# Designing a nanobody against PilT

The target, the pilus retraction motor protein PilT from Pseudomonadota (possibly a single domain): MRILLDSHLLVWISEESPRLPKIVERLLEDGEHRFFFSAASLWELAIKSALGKSDYHVDVMQLYSELLDNEYEELPLSSRHAFALAGLPPIHKDPFDRMLIAQSISEGMLLLTSDETIARYNGTIKLAR

The starting nanobody: QVQLVESGGGLVQSGDSLRLSCTASGRIFKLDVMGWYRQAPGKRRELVADITSLGYTNYADSVKGRFTISRDNTKDTVYLQMNSLKPEDTAVYYCNAIAFDDLAEYWGKGTQVTVSS

Predicted structure:
Amino acid sequence: MRILLDSHLLVWISEESPRLPKIVERLLEDGEHRFFFSAASLWELAIKSALGKSDYHVDVMQLYSELLDNEYEELPLSSRHAFALAGLPPIHKDPFDRMLIAQSISEGMLLLTSDETIARYNGTIKLAR
Amino acid sequence: QVQLVESGGGLVQSGDSLRLSCTASGRIFKLDVMGWYRQAPGKRRELVADITSLGYTNYADSVKGRFTISRDNTKDTVYLQMNSLKPEDTAVYYCNAIAFDDLAEYWGKGTQVTVSS
């Protein structure tokens, strides 16, 4: 399967955080899946890093390099993703999360998320616990 | 427990058309993605086309404009219309289906497509 990871999961993977759900750890170890990160997640993390010292621990360029070195694949933004965004019901307001949902739906990827609000969208989303 | 059954393969001449179909049966709740892969002798299995339950399609560059994927969600069936076939399209074509809620991926046994020049 092709699996798109949300921004929180990317950070928790890079930090080896105990908050990383066990289901995500098992999927990462399976070897049968391709894991993707969105350019939208890197953009979101770059904004958070610029806004406050509490978020300063995320070095986005280092995260990007580590993801590629560990065979995670970048999913760039495209017009096709923007078109899918317009069709989303107004369940979630965060523009970065809405882009991830649109990308997962239009690409036929499983979106793994720790956010129960995102998981309320029908189709391609799985709540990681 | 889910079975995928392909049909419609065969031997045709260059420029001909074929229509593949694949029906899923068993304990099916929701198939989020259905599609077709192919494997020529000595080559890796490659995606040909897939389609989501919402109708979003994805095609390999080598088949864009010649192949059309569609699905009937009420019958759990996916179709591949293959037009303007070339000898390079010769392969075993495998049906594939993905159920995200179950974290499950299913494969058919494959159907041979042979395109003679």

Residues are numbered sequentially along each chain, not by an antibody scheme. At the start, the nanobody's CDR2 lay against the target's helical residues R80, A84, I105 and S106 and formed a salt bridge with its R2. CDR1 touched the target's G108, while CDR3 covered a patch including the strand residues M1, L110 and K126.

All structures here were modelled, and every statement about binding is a prediction from those models, not a measurement. Each mutant carried its substitutions on the nanobody and was compared with the reference, the best design up to that point. Only a mutant that improved on the reference was carried forward.

## The contact loops

L54G/D101K changed residues that only grazed the target, L54 at its I105 and D101 at its K126. The mutant was predicted to bind far more weakly and had no reliable pose. A lysine near the target's K126 could have been repelled, although glycine may also have loosened CDR2.

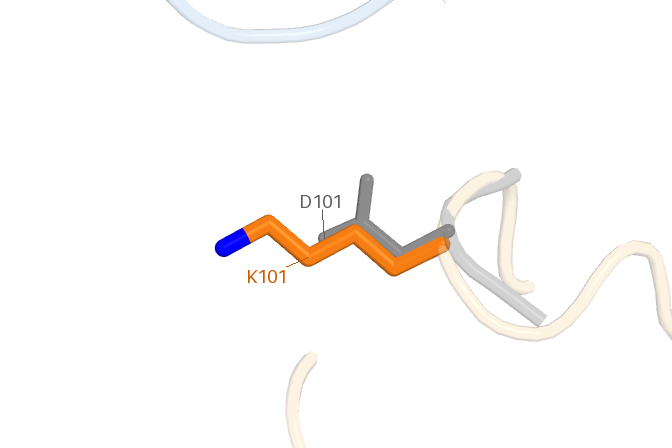
D101K overlaid on the reference pose, with the old side chain gray and the new one orange; target residues, blue in these close-ups, are too distant to appear. In every panel, a dashed line is a polar contact in that particular model; only those that persist from model to model count as bonds in the text.

F100W/L103S altered two hydrophobic CDR3 residues. F100 had rested on the target's M1, G108, M109, L110 and T124, and L103 on its M1 and K126. Predicted binding was much weaker, with no dependable pose. Tryptophan may have been too bulky, or serine too small and polar.

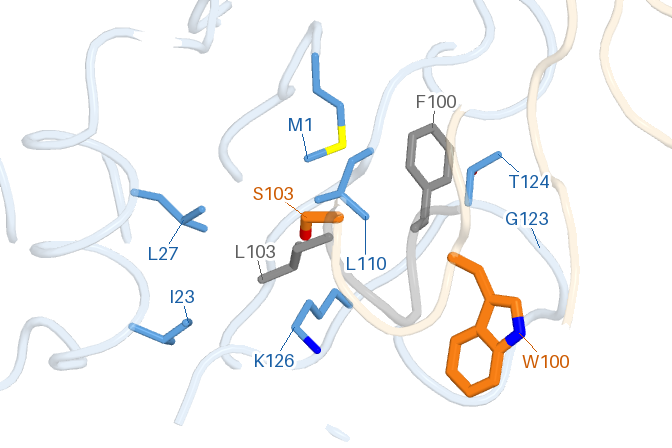
F100W/L103S overlaid on the reference pose, near the target's M1, L110, T124 and K126.

T57Y/L103Y replaced T57, whose backbone hydrogen-bonded to the target's R80, along with the same leucine. This mutant was predicted to bind more tightly and became the reference. Y57 kept the backbone bond, and Y103 packed against the target's I23, L27 and L110, although the nanobody's F100 lost contact with G108. The ring's reach into that hydrophobic patch plausibly helped, but neither substitution was tested alone.

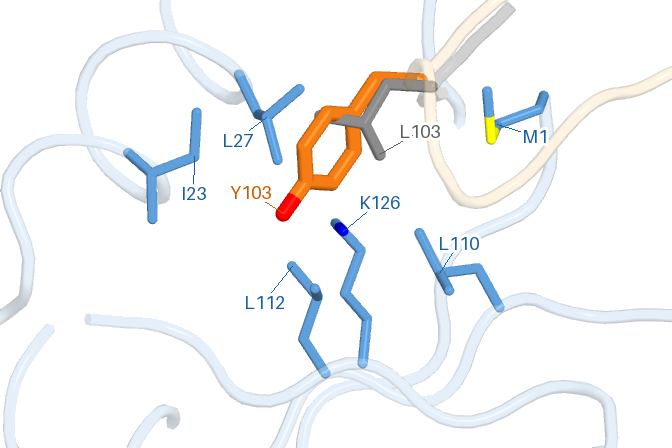
L103Y with the target's M1, I23, L27, L110 and K126.

K30N/Y57Q changed K30 in CDR1, which had no lasting target contact, and Y57, with its backbone bond to the target's R80. The mutant was predicted to bind far more weakly, and its placement was uncertain. The contacts did not explain this, since glutamine offers the same backbone.

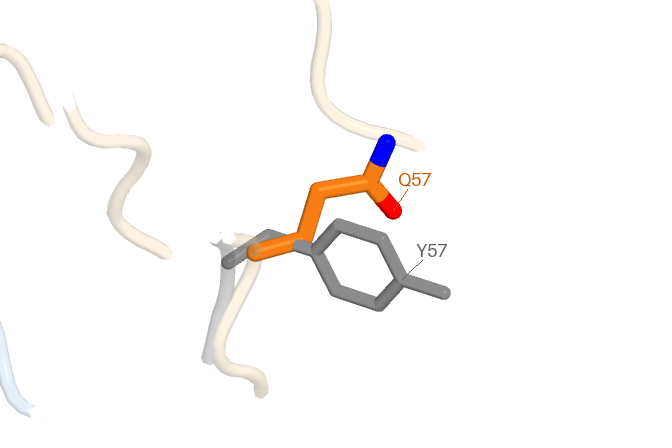
Y57Q overlaid on the reference pose, with no target residue close enough to draw.

V33L/Y103L enlarged the valine resting on the target's G108 and removed the tyrosine from its I23, L27 and L110. Binding was predicted to be weaker. L33 only brushed G108, which F100 touched again, and L103 lay on the target's M1, I23 and K126. Losing the contacts with L27 and L110 was a likely cost, though leucine may also have fitted poorly at position 33.

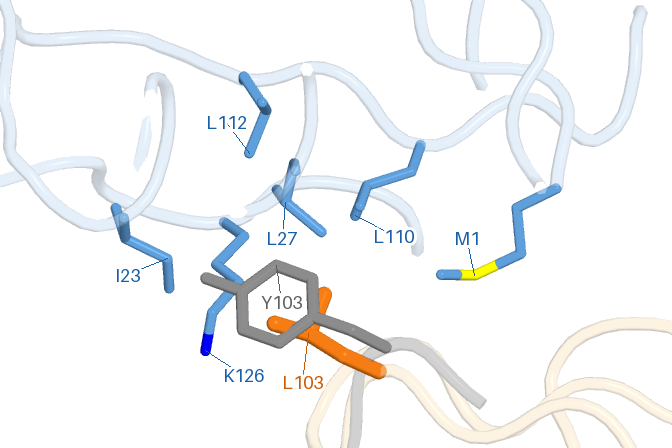
Y103L with the target's M1, I23, L27, L110 and K126.

## The target's arginines and hydrophobic patch

D50E/F100H lengthened the acid paired with the target's R2 and replaced the ring lying on its M109 and L110. The model predicted much weaker binding and gave no trustworthy pose. Glutamate kept the charge but may have spoiled the geometry, while histidine may have been too polar for that surface.

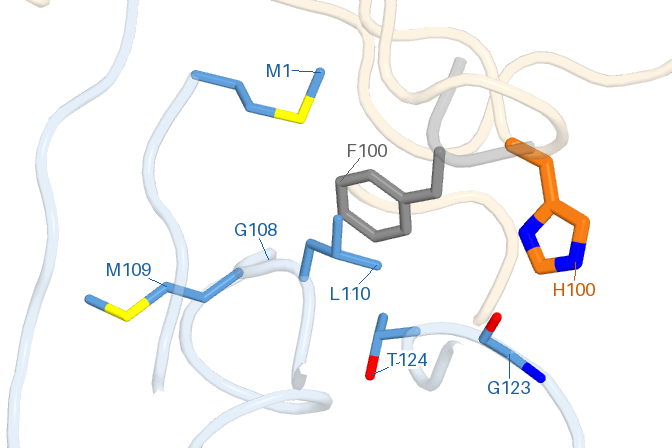
F100H overlaid on the reference pose, near the target's M1, M109, L110 and T124.

In N58Y/Y103R, the outgoing asparagine had hydrogen-bonded to the target's R80, and the tyrosine had covered its I23, L27 and L110. This mutant was predicted to bind far more weakly. No pose was convincing, but a lost hydrogen bond or a charge on a hydrophobic patch could have been responsible.

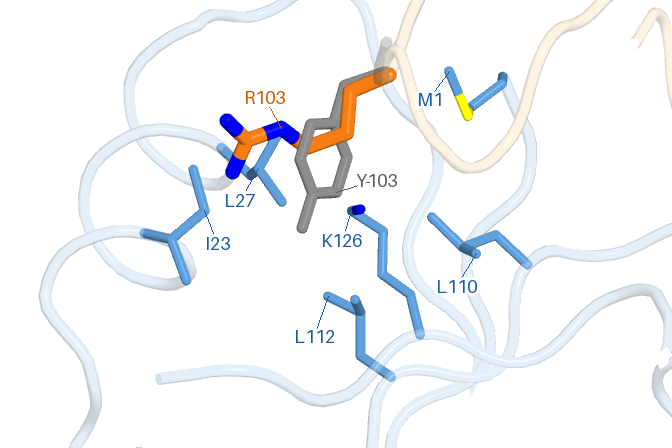
Y103R overlaid on the reference pose, near the target's I23, L27, L110 and K126.

## CDR2 at the helical face, with CDR3 alongside

Y56N/A104P replaced Y56, which lay across the target's A84, I105 and S106, and A104, which skimmed its M1. Predicted binding weakened sharply, leaving the pose unresolved. Asparagine probably covered less of the helical face, and proline may have strained CDR3.

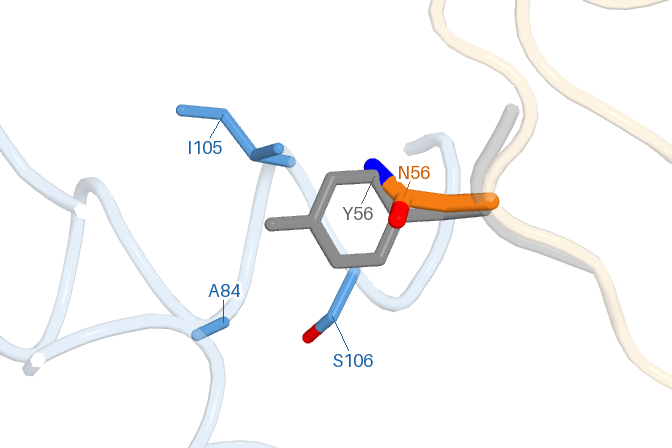
Y56N overlaid on the reference pose, beside the target's A84, I105 and S106.

L54R/Y103F changed the leucine grazing the target's I105 and removed the hydroxyl from the ring on its I23, L27 and L110. The mutant was predicted to bind much more weakly and lacked a credible pose. Phenylalanine preserved the ring, so the missing hydroxyl, the added charge or both may have mattered.

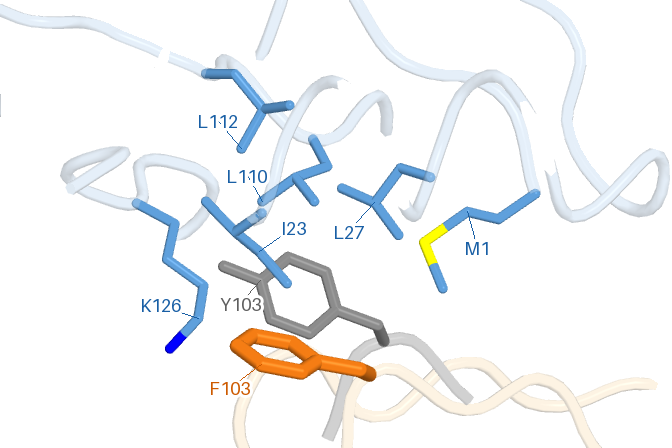
Y103F overlaid on the reference pose, near the target's I23, L27 and L110.

N58V/D101N replaced the hydrogen-bond partner of the target's R80 and neutralized D101, which had no persistent contact in this reference. Far weaker binding was predicted, again without a settled pose. Valine's side chain cannot hydrogen-bond, and losing an acid may have reduced attraction to the target's basic residues.

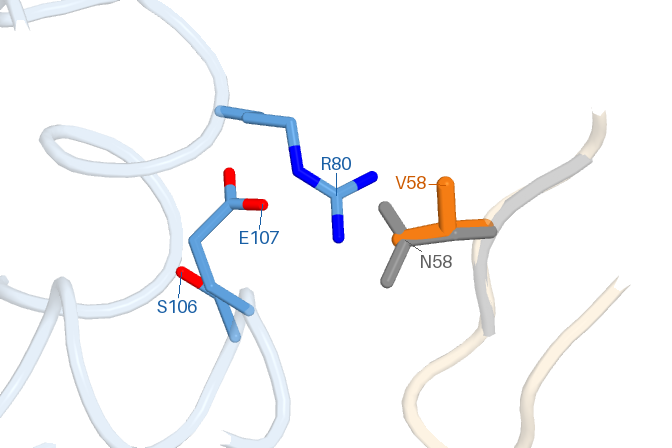
N58V overlaid on the reference pose, near the target's R80, S106 and E107.

T52L/Y56K changed T52, which lightly touched the target's I105 and G108, and the tyrosine on its A84, I105 and S106. This pair was predicted to bind far more weakly and could not be placed reliably. Lysine was probably a poor replacement for a flat ring, and leucine may have crowded the site.

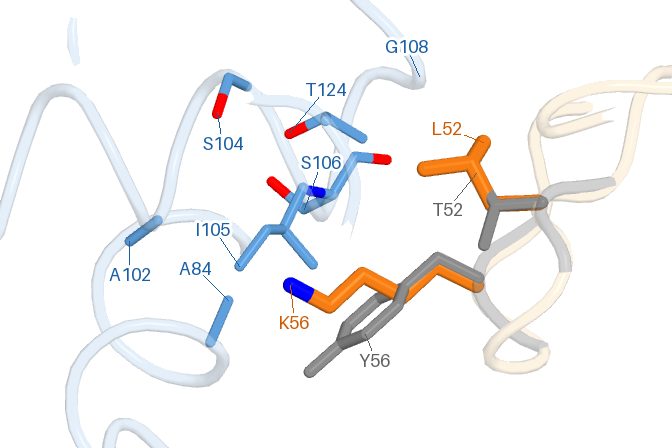
T52L/Y56K overlaid on the reference pose, near the target's A84, I105, S106 and G108.

L54F/Y103W enlarged both the residue skimming the target's I105 and the ring on its I23, L27 and L110. Binding was predicted to be much weaker, with no clear pose. Either side chain may have outgrown the available space.

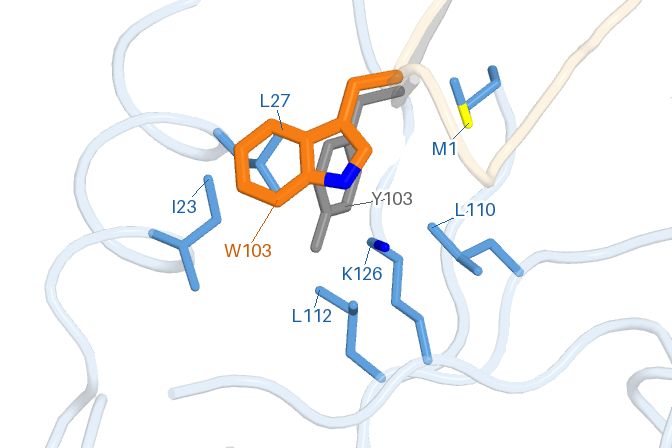
Y103W overlaid on the reference pose, near the target's I23, L27 and L110.

D50G/Y56G removed the side chains that engaged the target's R2 and its A84, I105 and S106. The mutant was predicted to bind far more weakly, and no firm pose emerged. Glycines could supply neither the salt bridge nor the packing, and probably made CDR2 more flexible.

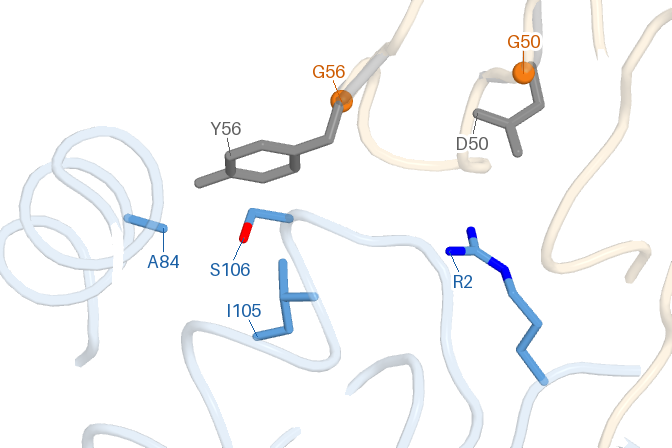
D50G/Y56G overlaid on the reference pose, with the target's R2, A84, I105 and S106.

D50G/Y103F combined removal of the acid facing the target's R2 with phenylalanine in place of the tyrosine on its I23, L27 and L110. Predicted binding was again much weaker and the pose doubtful. The lost salt bridge was a likely cause, yet both mutants carrying F103 had fared badly, so the hydroxyl could also have contributed.

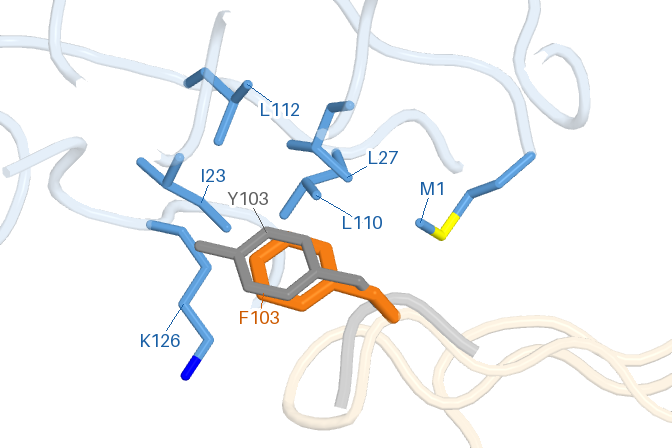
Y103F with the target's I23, L27, L110 and K126.

## Around the target's M1 and K126

A99V/D101E enlarged A99, which just reached the target's M1, and lengthened D101, which had no stable partner. The mutant was predicted to bind more tightly and became the reference. V99 still only grazed M1, but E101 formed a salt bridge with the target's K126. Glutamate's extra methylene probably supplied the reach, although a contribution from valine could not be excluded.

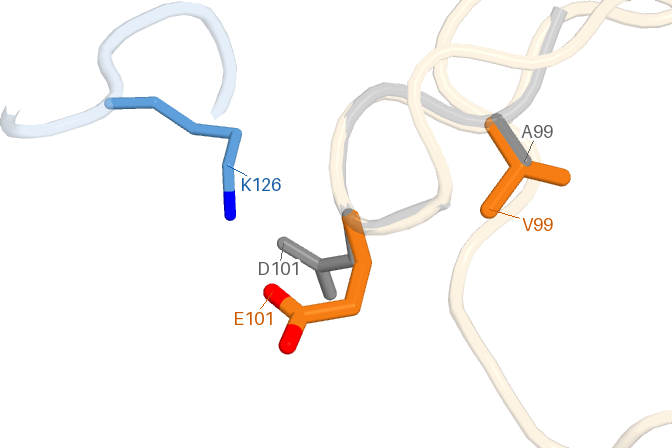
A99V/D101E with the target's K126.

Y56L/E101W replaced the ring on the target's A84, I105 and S106 and the acid paired with its K126. Much weaker binding was predicted, with no well-supported pose. Tryptophan could not keep the salt bridge, and leucine may have lacked the tyrosine's breadth.

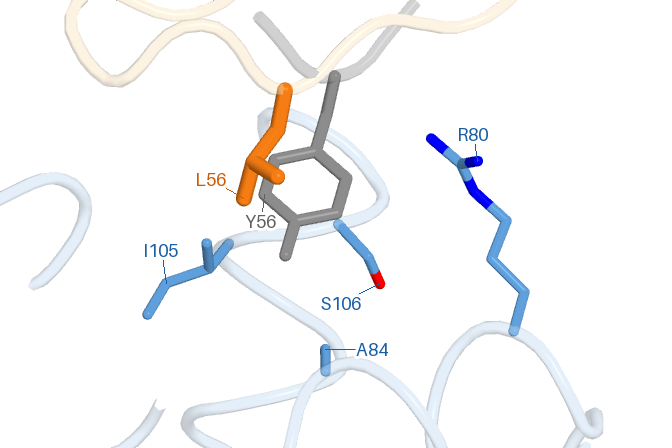
Y56L with the target's R80, A84, I105 and S106.

A104I/E105R changed two neighbors of the target's M1: A104 touched it lightly, and E105 packed against it. This mutant was predicted to bind far more weakly. I104 still only brushed M1, while R105 had no consistent contact. The lost packing, or a positive charge near the target's amino terminus, may have been the cost.

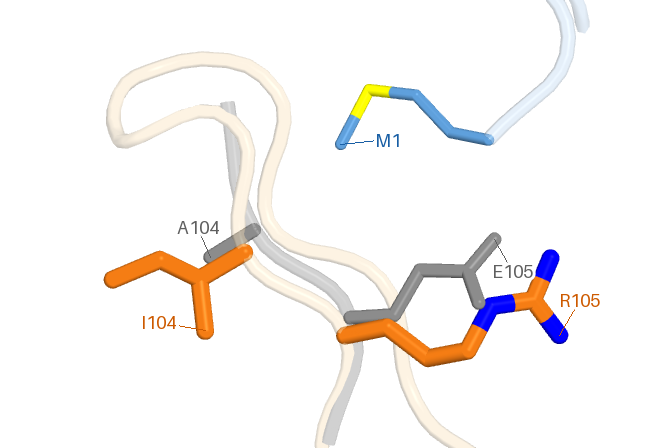
A104I/E105R with the target's M1.

I98N/D102E replaced I98, which lay against the target's M1, and D102, which made no regular contact. The mutant was predicted to bind more tightly and became the reference. N98 still packed against M1, and E102 remained without a steady partner, so the contacts left the gain unexplained.

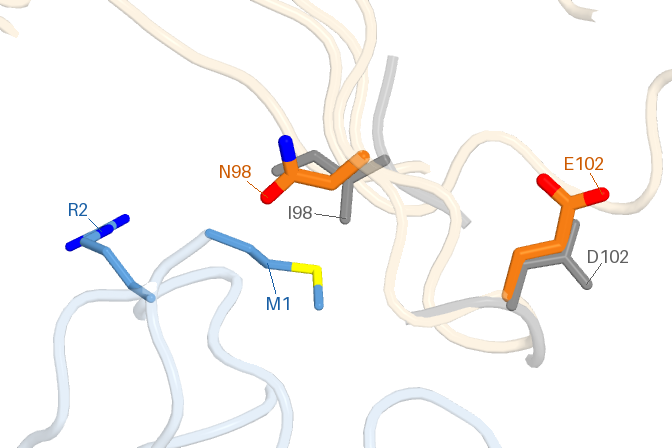
I98N/D102E with the target's M1 and R2.

## What the predictions favored

The best design carried T57Y/I98N/A99V/D101E/D102E/L103Y. It was predicted to bind far more tightly than the starting nanobody, with moderate confidence in the modelled interface.

Its sequence: QVQLVESGGGLVQSGDSLRLSCTASGRIFKLDVMGWYRQAPGKRRELVADITSLGYYNYADSVKGRFTISRDNTKDTVYLQMNSLKPEDTAVYYCNANVFEEYAEYWGKGTQVTVSS

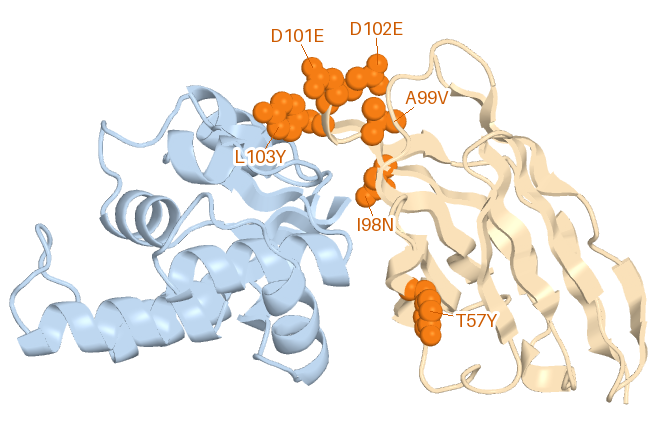
The whole final complex, with the target pale blue, the nanobody pale orange and the substituted side chains as orange spheres.

Because substitutions came in pairs, preferences at single positions remained inferences. In CDR3, the predictions favored F100 on the target's M1, M109, L110 and T124, and Y103 spanning its M1, I23, L27, L110 and K126. They also favored an acid long enough to reach K126 at position 101, and E105, which in the best design hydrogen-bonded to the backbone of the target's M1. Position 98 packed against M1 without needing to be hydrophobic.

Elsewhere, they favored a compact V33 against the target's G108, D50 paired with its R2, and the broad ring of Y56 on its A84, I105 and S106. N58 and the backbone of Y57 supplied hydrogen bonds to the target's R80.

The predictions argued against removing those acids or the amide at 58, adding positive charge along the interface, and replacing the rings at 56, 100 and 103, even with other aromatics at the latter two. Overall, they favored closely fitted rings on the target's hydrophobic surfaces, bordered by acids within reach of its R2 and K126.